A binder for the Halobacteriaceae protein KGY43_08260 faced a mixed chemical problem. The site combined strands, whose backbone groups need hydrogen-bond partners, with greasy side chains that favor burial and charged ones that are costly to take out of water.

Target sequence: MTLGSRVELTESHGSWAVSFARRVIESVVKTGNPPPKPEDVDGVFEIERGAFVTLRKNGRLRGCIGRPTPEQSAIKAIRAAAVEAATNDPRFPPVSESELSTVTVEVSILTPPKEVTPVDSEAITVGQDGLIVQRNDRSGLLLPQVPADQSWDAETFLTKTCKKAGLQGDCWQQPDTTVLQFRAQVFEETEPNGPIERVGLTEQQN

Starting 80-residue minibinder: MNKNYKVRFVMEEDGIVREEIFNEESSYVADVKVEGDIVTVKIQYDERGQSTGKFKIDLKSGDIIEQAVDKAVKFLERTQ

The predicted pose of the binder on its target:
Amino acid sequence: MTLGSRVELTESHGSWAVSFARRVIESVVKTGNPPPKPEDVDGVFEIERGAFVTLRKNGRLRGCIGRPTPEQSAIKAIRAAAVEAATNDPRFPPVSESELSTVTVEVSILTPPKEVTPVDSEAITVGQDGLIVQRNDRSGLLLPQVPADQSWDAETFLTKTCKKAGLQGDCWQQPDTTVLQFRAQVFEETEPNGPIERVGLTEQQN
Amino acid sequence: MNKNYKVRFVMEEDGIVREEIFNEESSYVADVKVEGDIVTVKIQYDERGQSTGKFKIDLKSGDIIEQAVDKAVKFLERTQ
């Protein structure tokens, strides 16, 4: 069985990504500045990738910001998301130095989007796929957990992603609409500053 | 959508205008960039997704910032 063309991150990559995000958070919280960009970075992190950084405290959301589209290298995306999640999520006050020992860090790294051709509901796997819909200088994106959390079927997922782009719900049926799919690889600290594990949702469903 | 929106406006040196557009239940992070007569709006939601749109404004009508905010708010409303 072949896993397909998507790049897979190893457990070591995930550990590095989460540890890096924590270092960024601790530096910005303690000194006001993120650390210098590291020089010896595995080439997988030089690839353009969407990324999210999520902070939790006592199992509850404490901050979450991300760049879901692959507009910059994974390392830059993780660094920016970590700063924003810790200091500039408008739902929460900035993380304080005393909180660093009580929050867990999670990093989600998205696979490069690939075009769905032909577009139909059977091409979309709810619970694994994220979607991007693009048309007429409009774009909408929904992450893989969204349809699963809402118990949507694939057609509903396509419809809702069209609406996220500010388009009609049936736009995915139009010939000038591009639909892209992607997946997420998620790694998290199991306790504050503790062991890092892969969240198995997307890997196990393949 | 019948929501009251509040807008907090931030101007940055590189021409990027950042604003927070939110209702009483949540806030959104919107990056609004004006380059010439084109406004690019990117909206980040509560871990659910992102919306991006480009809109044309009228440089001769005077209030570029007000037009950009209007485009962003209307786009947010359409993407709900």

All structures and binding effects here were computed from modelled interfaces, not measured. Each variant was built on the incumbent, the best design up to that point.

## Variant 1: Q50K

Q50K gave a worse predicted binder. The binder's Gln50, in strand 5, had rested against target Pro68 and shared a backbone hydrogen bond with target Leu141. The lysine version could not be placed reliably, perhaps because a charge suited those nonpolar neighbors poorly. The starting design stayed.

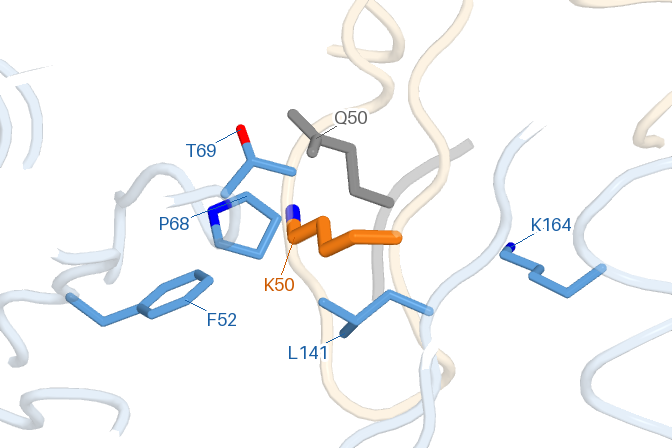
Q50K near target Phe52, Pro68 and Leu141, with the old side chain gray, the new one orange and target residues blue. In every panel, a dashed line is a polar contact in that particular model; only those that persist from model to model count as bonds in the text.

## Variant 2: R18K and S51T

With R18K and S51T, predicted binding went down, and both were dropped. In the binder, Arg18 on strand 2 had no lasting contact, while Ser51 on strand 5 hydrogen-bonded to the backbone of target Lys164. Threonine's extra methyl may have crowded that spot, but the variant's pose was uncertain and the substitutions were not separated.

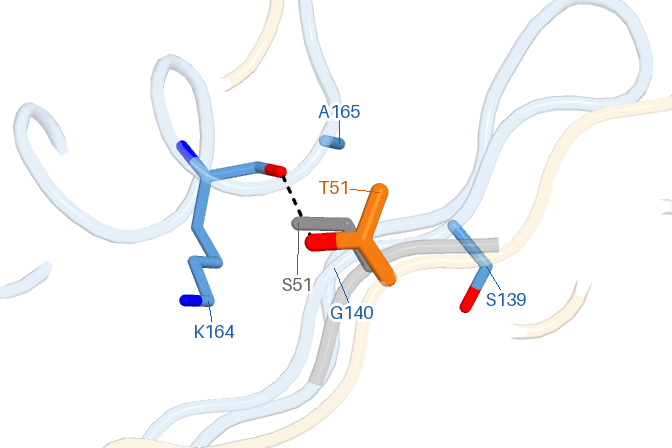
S51T beside target Ser139, Gly140, Lys164 and Ala165.

## Variant 3: E20K and Q50I

Computationally, the binder carrying E20K and Q50I bound better than the incumbent. Its Ile50 kept the backbone bond to target Leu141 and packed against target Phe52 as well as Pro68, plausibly because a branched hydrocarbon suited those rings. Binder position 20, on strand 2, went from no stable contact to grazing target Asn88, and binder Arg48 left target Val146. The contacts pointed toward isoleucine without isolating it, and both substitutions were kept.

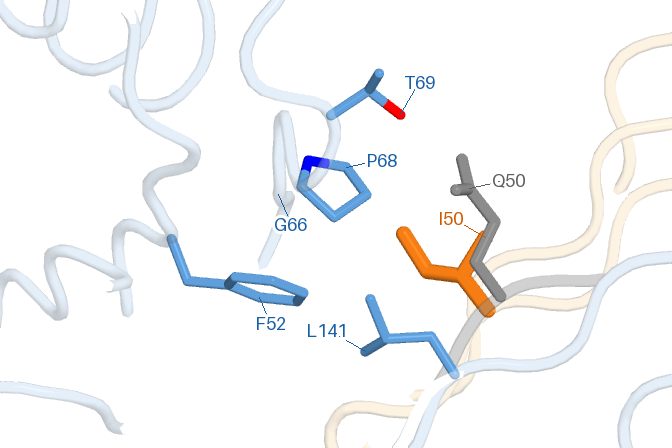
Q50I among target Phe52, Pro68 and Leu141.

## Variant 4: Y28F and T79N

For Y28F with T79N, predicted binding deteriorated sharply. The binder's Thr79, in its helix, had leaned on target Lys164 and made a backbone hydrogen bond to it, whereas its Tyr28, on strand 3, had no regular partner. No dependable complex emerged, so the cost of a more polar asparagine remained a guess. Neither substitution survived.

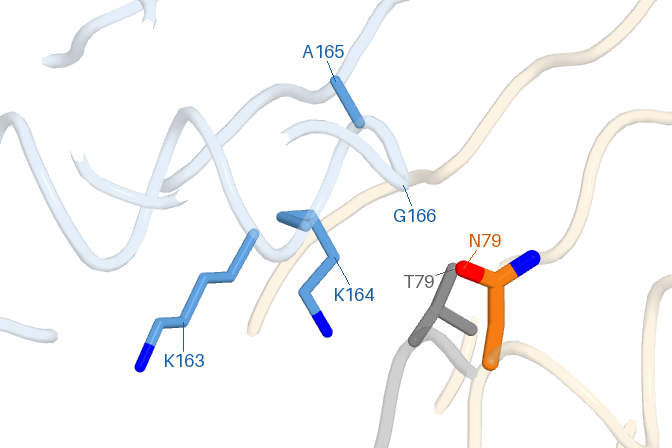
T79N alongside target Lys163, Lys164, Ala165 and Gly166.

## Variant 5: F9N

Introducing F9N left modelled binding about steady. Neither side chain at this position in the binder's strand 1 consistently reached the target, which probably explained the tolerance. Elsewhere, binder Glu47 and Arg48 picked up target Cys64 and Val146, respectively, while binder Phe55 lost target Arg138. The incumbent remained.

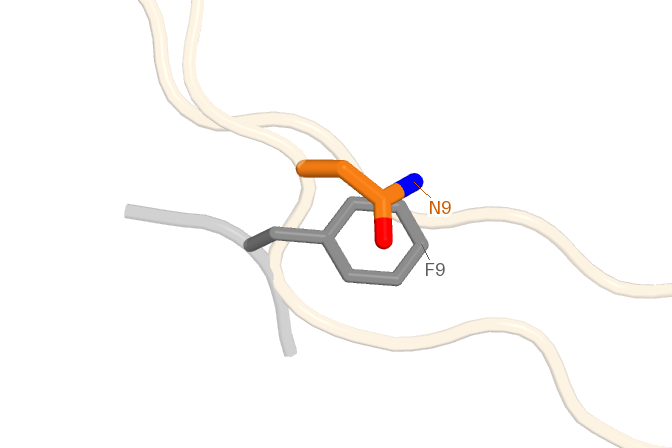
F9N, with no target residue close enough to draw.

## Variant 6: K20R and S51K

Following K20R and S51K, predicted binding was greatly reduced, and the pair was discarded. Binder Lys20 had only brushed target Asn88, and arginine preserved its charge. Replacing binder Ser51 looked more disruptive, putting a long cation where a small hydroxyl had bonded to the backbone of target Lys164, though no trustworthy pose confirmed this.

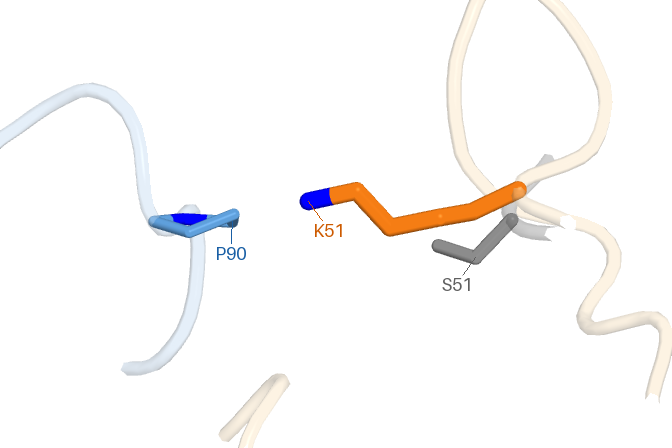
S51K with target Pro90, the old binder laid onto the new pose.

## Variant 7: Q44Y and S51Q

Q44Y plus S51Q made a far worse binder in the predictions. The binder's Gln44, on strand 4, had lain against target Ile65, and its Ser51 had bonded to the target backbone. Both replacements were bulkier, so either might have crowded the interface, but the new arrangement was unresolved. The incumbent held.

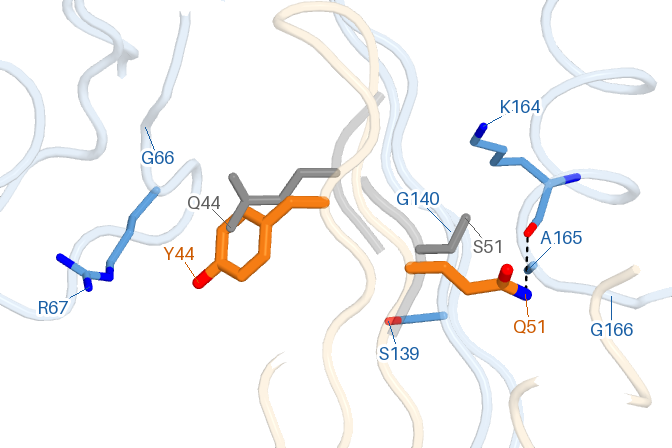
S51Q and Q44Y with target Gly66, Arg67, Gly140 and Lys164.

## Variant 8: G53K

When G53K was made, computed binding went down steeply. The binder's Gly53 had lightly touched target Asp137 and Arg138, between strand 5 neighbors that bonded to the target backbone. No convincing pose formed with lysine, which probably lacked room and may have been repelled by that arginine. Glycine stayed.

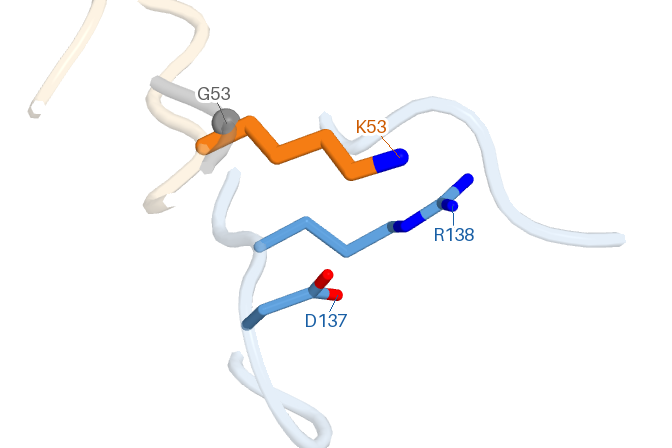
G53K next to target Asp137 and Arg138.

## Variant 9: F55Y and F75L

In the calculations, the binder carrying F55Y and F75L compared unfavorably with the incumbent. Its Phe55 on strand 5 and Phe75 on the helix had both packed against target Arg138, as aromatic rings often do with arginine. Afterward, binder Tyr55 merely skimmed it and Leu75 made no persistent contact.

Binder Lys20 gained a salt bridge to target Glu84 and contact with target Pro90, while binder Arg18 approached the like-charged target Arg67. Lost aromatic packing was a plausible cause, and neither substitution was retained.

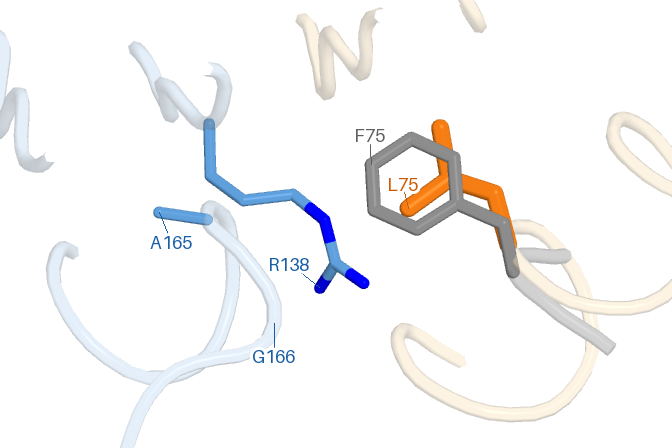
F75L near target Arg138, Ala165 and Gly166.

## Variant 10: R78E

For R78E, predicted binding improved on the incumbent. Arg78 in the binder's helix had hydrogen-bonded to the backbone of target Gly166, but held a positive charge near target Arg138. Glutamate formed a salt bridge with that arginine instead, apparently turning repulsion into attraction.

Binder Val29 also gained packing with target Arg91, and binder Lys42 bonded to the backbone of target Gly66, although binder Phe55 slipped off target Arg138. R78E was carried forward.

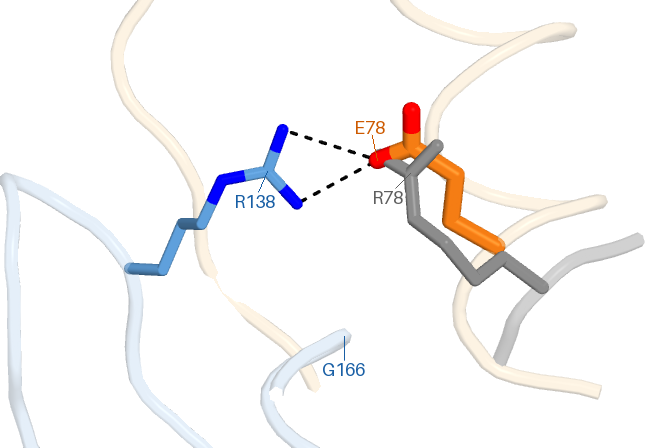
R78E with target Arg138 and Gly166.

## Variant 11: R48L and F75L

Introducing R48L and F75L loosened predicted binding. In the binder's loop, Leu48 kept arginine's backbone bond to target Leu143 and its packing with target Val146, and added target Gln145. Binder position 75, which had grazed target Arg138 and Ala165, now grazed only the arginine.

Binder Phe55 regained target Arg138, and binder Lys42 moved away from the like-charged target Arg67. However, that lysine lost its bond to target Gly66, and binder Gln44 lost target Ile65. These mixed changes offered no clear explanation, and the variant was set aside.

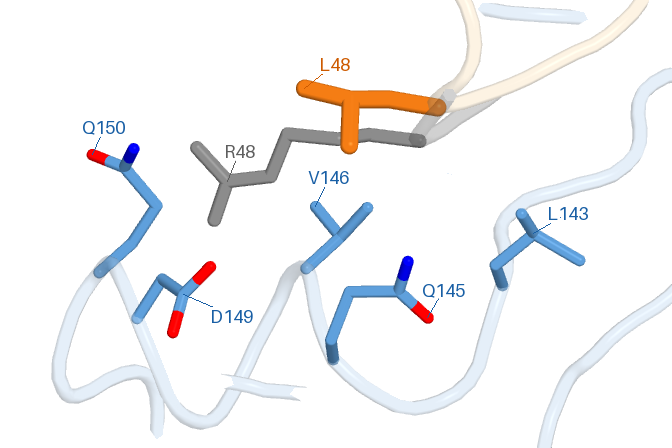
R48L beside target Leu143, Gln145 and Val146.

## Variant 12: K20R and Y28F

Following K20R and Y28F, modelled binding was essentially unaltered. Binder Arg20 preserved lysine's salt bridge to target Glu84, traded packing against target Asn88 for a bond to its backbone, and reached target Pro90. Meanwhile, binder Arg8 lost its bond to target Asn88, and binder position 28 lost a faint contact with target Arg91.

The incumbent stayed. This tolerance suggested that T79N and S51K had driven the losses in variants 4 and 6.

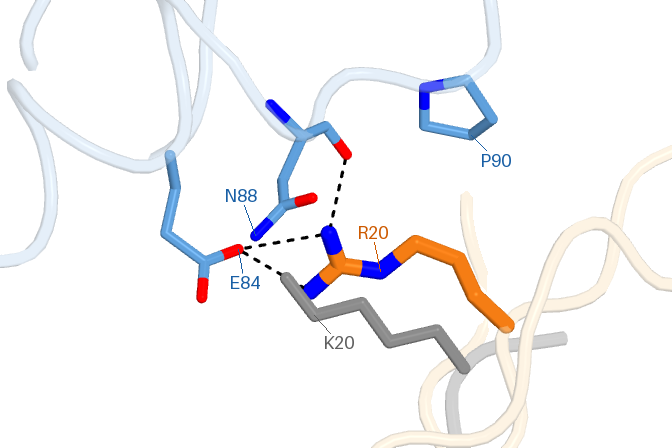
K20R near target Glu84, Asn88 and Pro90.

## Variant 13: E19V and K20E

E19V with K20E produced a far better predicted binder. Position 19, in the binder's strand 2, had no sustained target contact before or after. Restoring binder Glu20 gave up lysine's salt bridge to target Glu84 and its contact with target Asn88 for packing against target Pro90.

Binder Arg18 took over the salt bridge, while binder Val10 and Met11 settled onto target Pro90 and Asn88, respectively. Hydrogen bonds from binder Arg8 and Gln44 disappeared. Valine favors strands and may have helped the sheet reseat, but neither substitution could be credited alone. Both were kept.

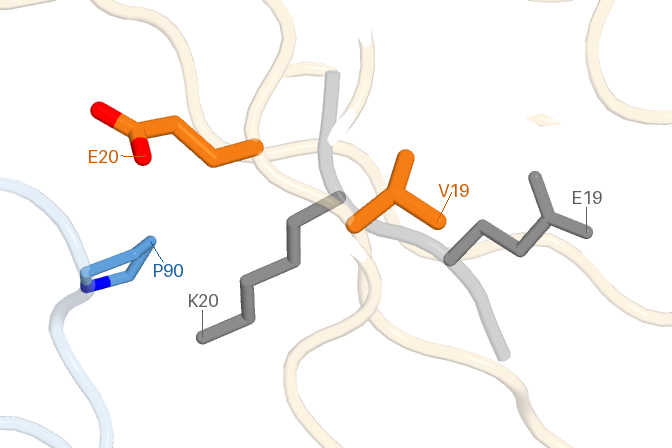
K20E and E19V with target Pro90, the old binder laid onto the new pose.

## Variant 14: M11K

With M11K, predicted binding stayed roughly put. On the binder's strand 1, lysine lay against target Asn88 as methionine had and added a salt bridge to target Glu84. Binder Phe75 gained target Ala165, while binder Phe55 lost target Arg138. The new ion pair may only have repaid the cost of shedding water, and methionine remained.

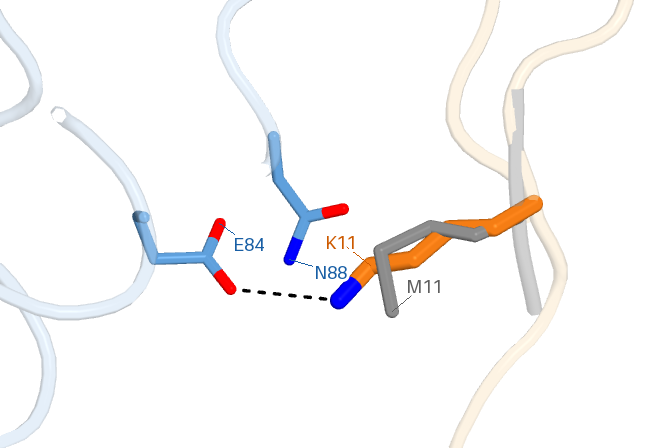
M11K beside target Glu84 and Asn88.

## Variant 15: Y45D and R48G

Computationally, the binder carrying Y45D and R48G compared favorably with the incumbent. In its loop, Asp45 replaced tyrosine's packing against target Lys164 with a salt bridge. Binder Gly48 kept the backbone bond to target Leu143 but shed arginine's packing there, its salt bridge to target Glu106 and its proximity to the positive target Arg56.

Binder Ser51 gained packing with target Lys164, as did binder Phe75 with target Arg138 and Ala165, while binder Asp46 lost its salt bridge to target Arg91. Better charge matching or a more pliable loop could have contributed, and the substitutions were kept together.

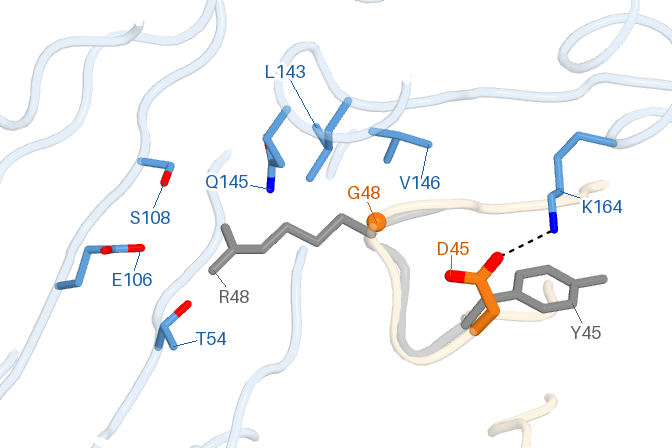
R48G and Y45D with target Glu106, Leu143, Val146 and Lys164.

## What the predictions favored

Variant 15 was the best overall, predicted to bind far better than the start. It carried E19V, Y45D, R48G, Q50I and R78E, with position 20 back at glutamate.

Final sequence: MNKNYKVRFVMEEDGIVRVEIFNEESSYVADVKVEGDIVTVKIQDDEGGISTGKFKIDLKSGDIIEQAVDKAVKFLEETQ

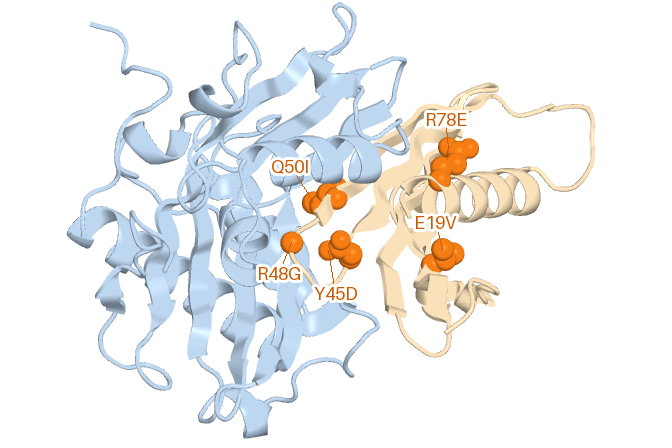
The final complex, with the target pale blue, the binder pale orange and side chains that differ from the start as orange spheres.

The predictions favored a backbone seam, with binder positions 48, 50, 52 and 54 bonded to target Leu143, Leu141, Ser139 and Asp137. Along it, the best designs had a hydrophobic residue at 50, facing target Phe52 and Pro68, and small residues at 51 and 53.

Around target Arg138 and Lys164, the preferred binder offered acids at 78 and 45, phenylalanines at 55 and 75, and threonine at 79, though only the acid at 78 was tested alone. Its sheet carried Val19, covered target Pro90 with Val10, Glu20 and Val29, and paired Arg18 with target Glu84.

In the binder, the predictions argued against lysine at 50 or 53 and arginine at 78 and, less directly, against enlarging Ser51, removing the ring at 75 or placing asparagine at 79.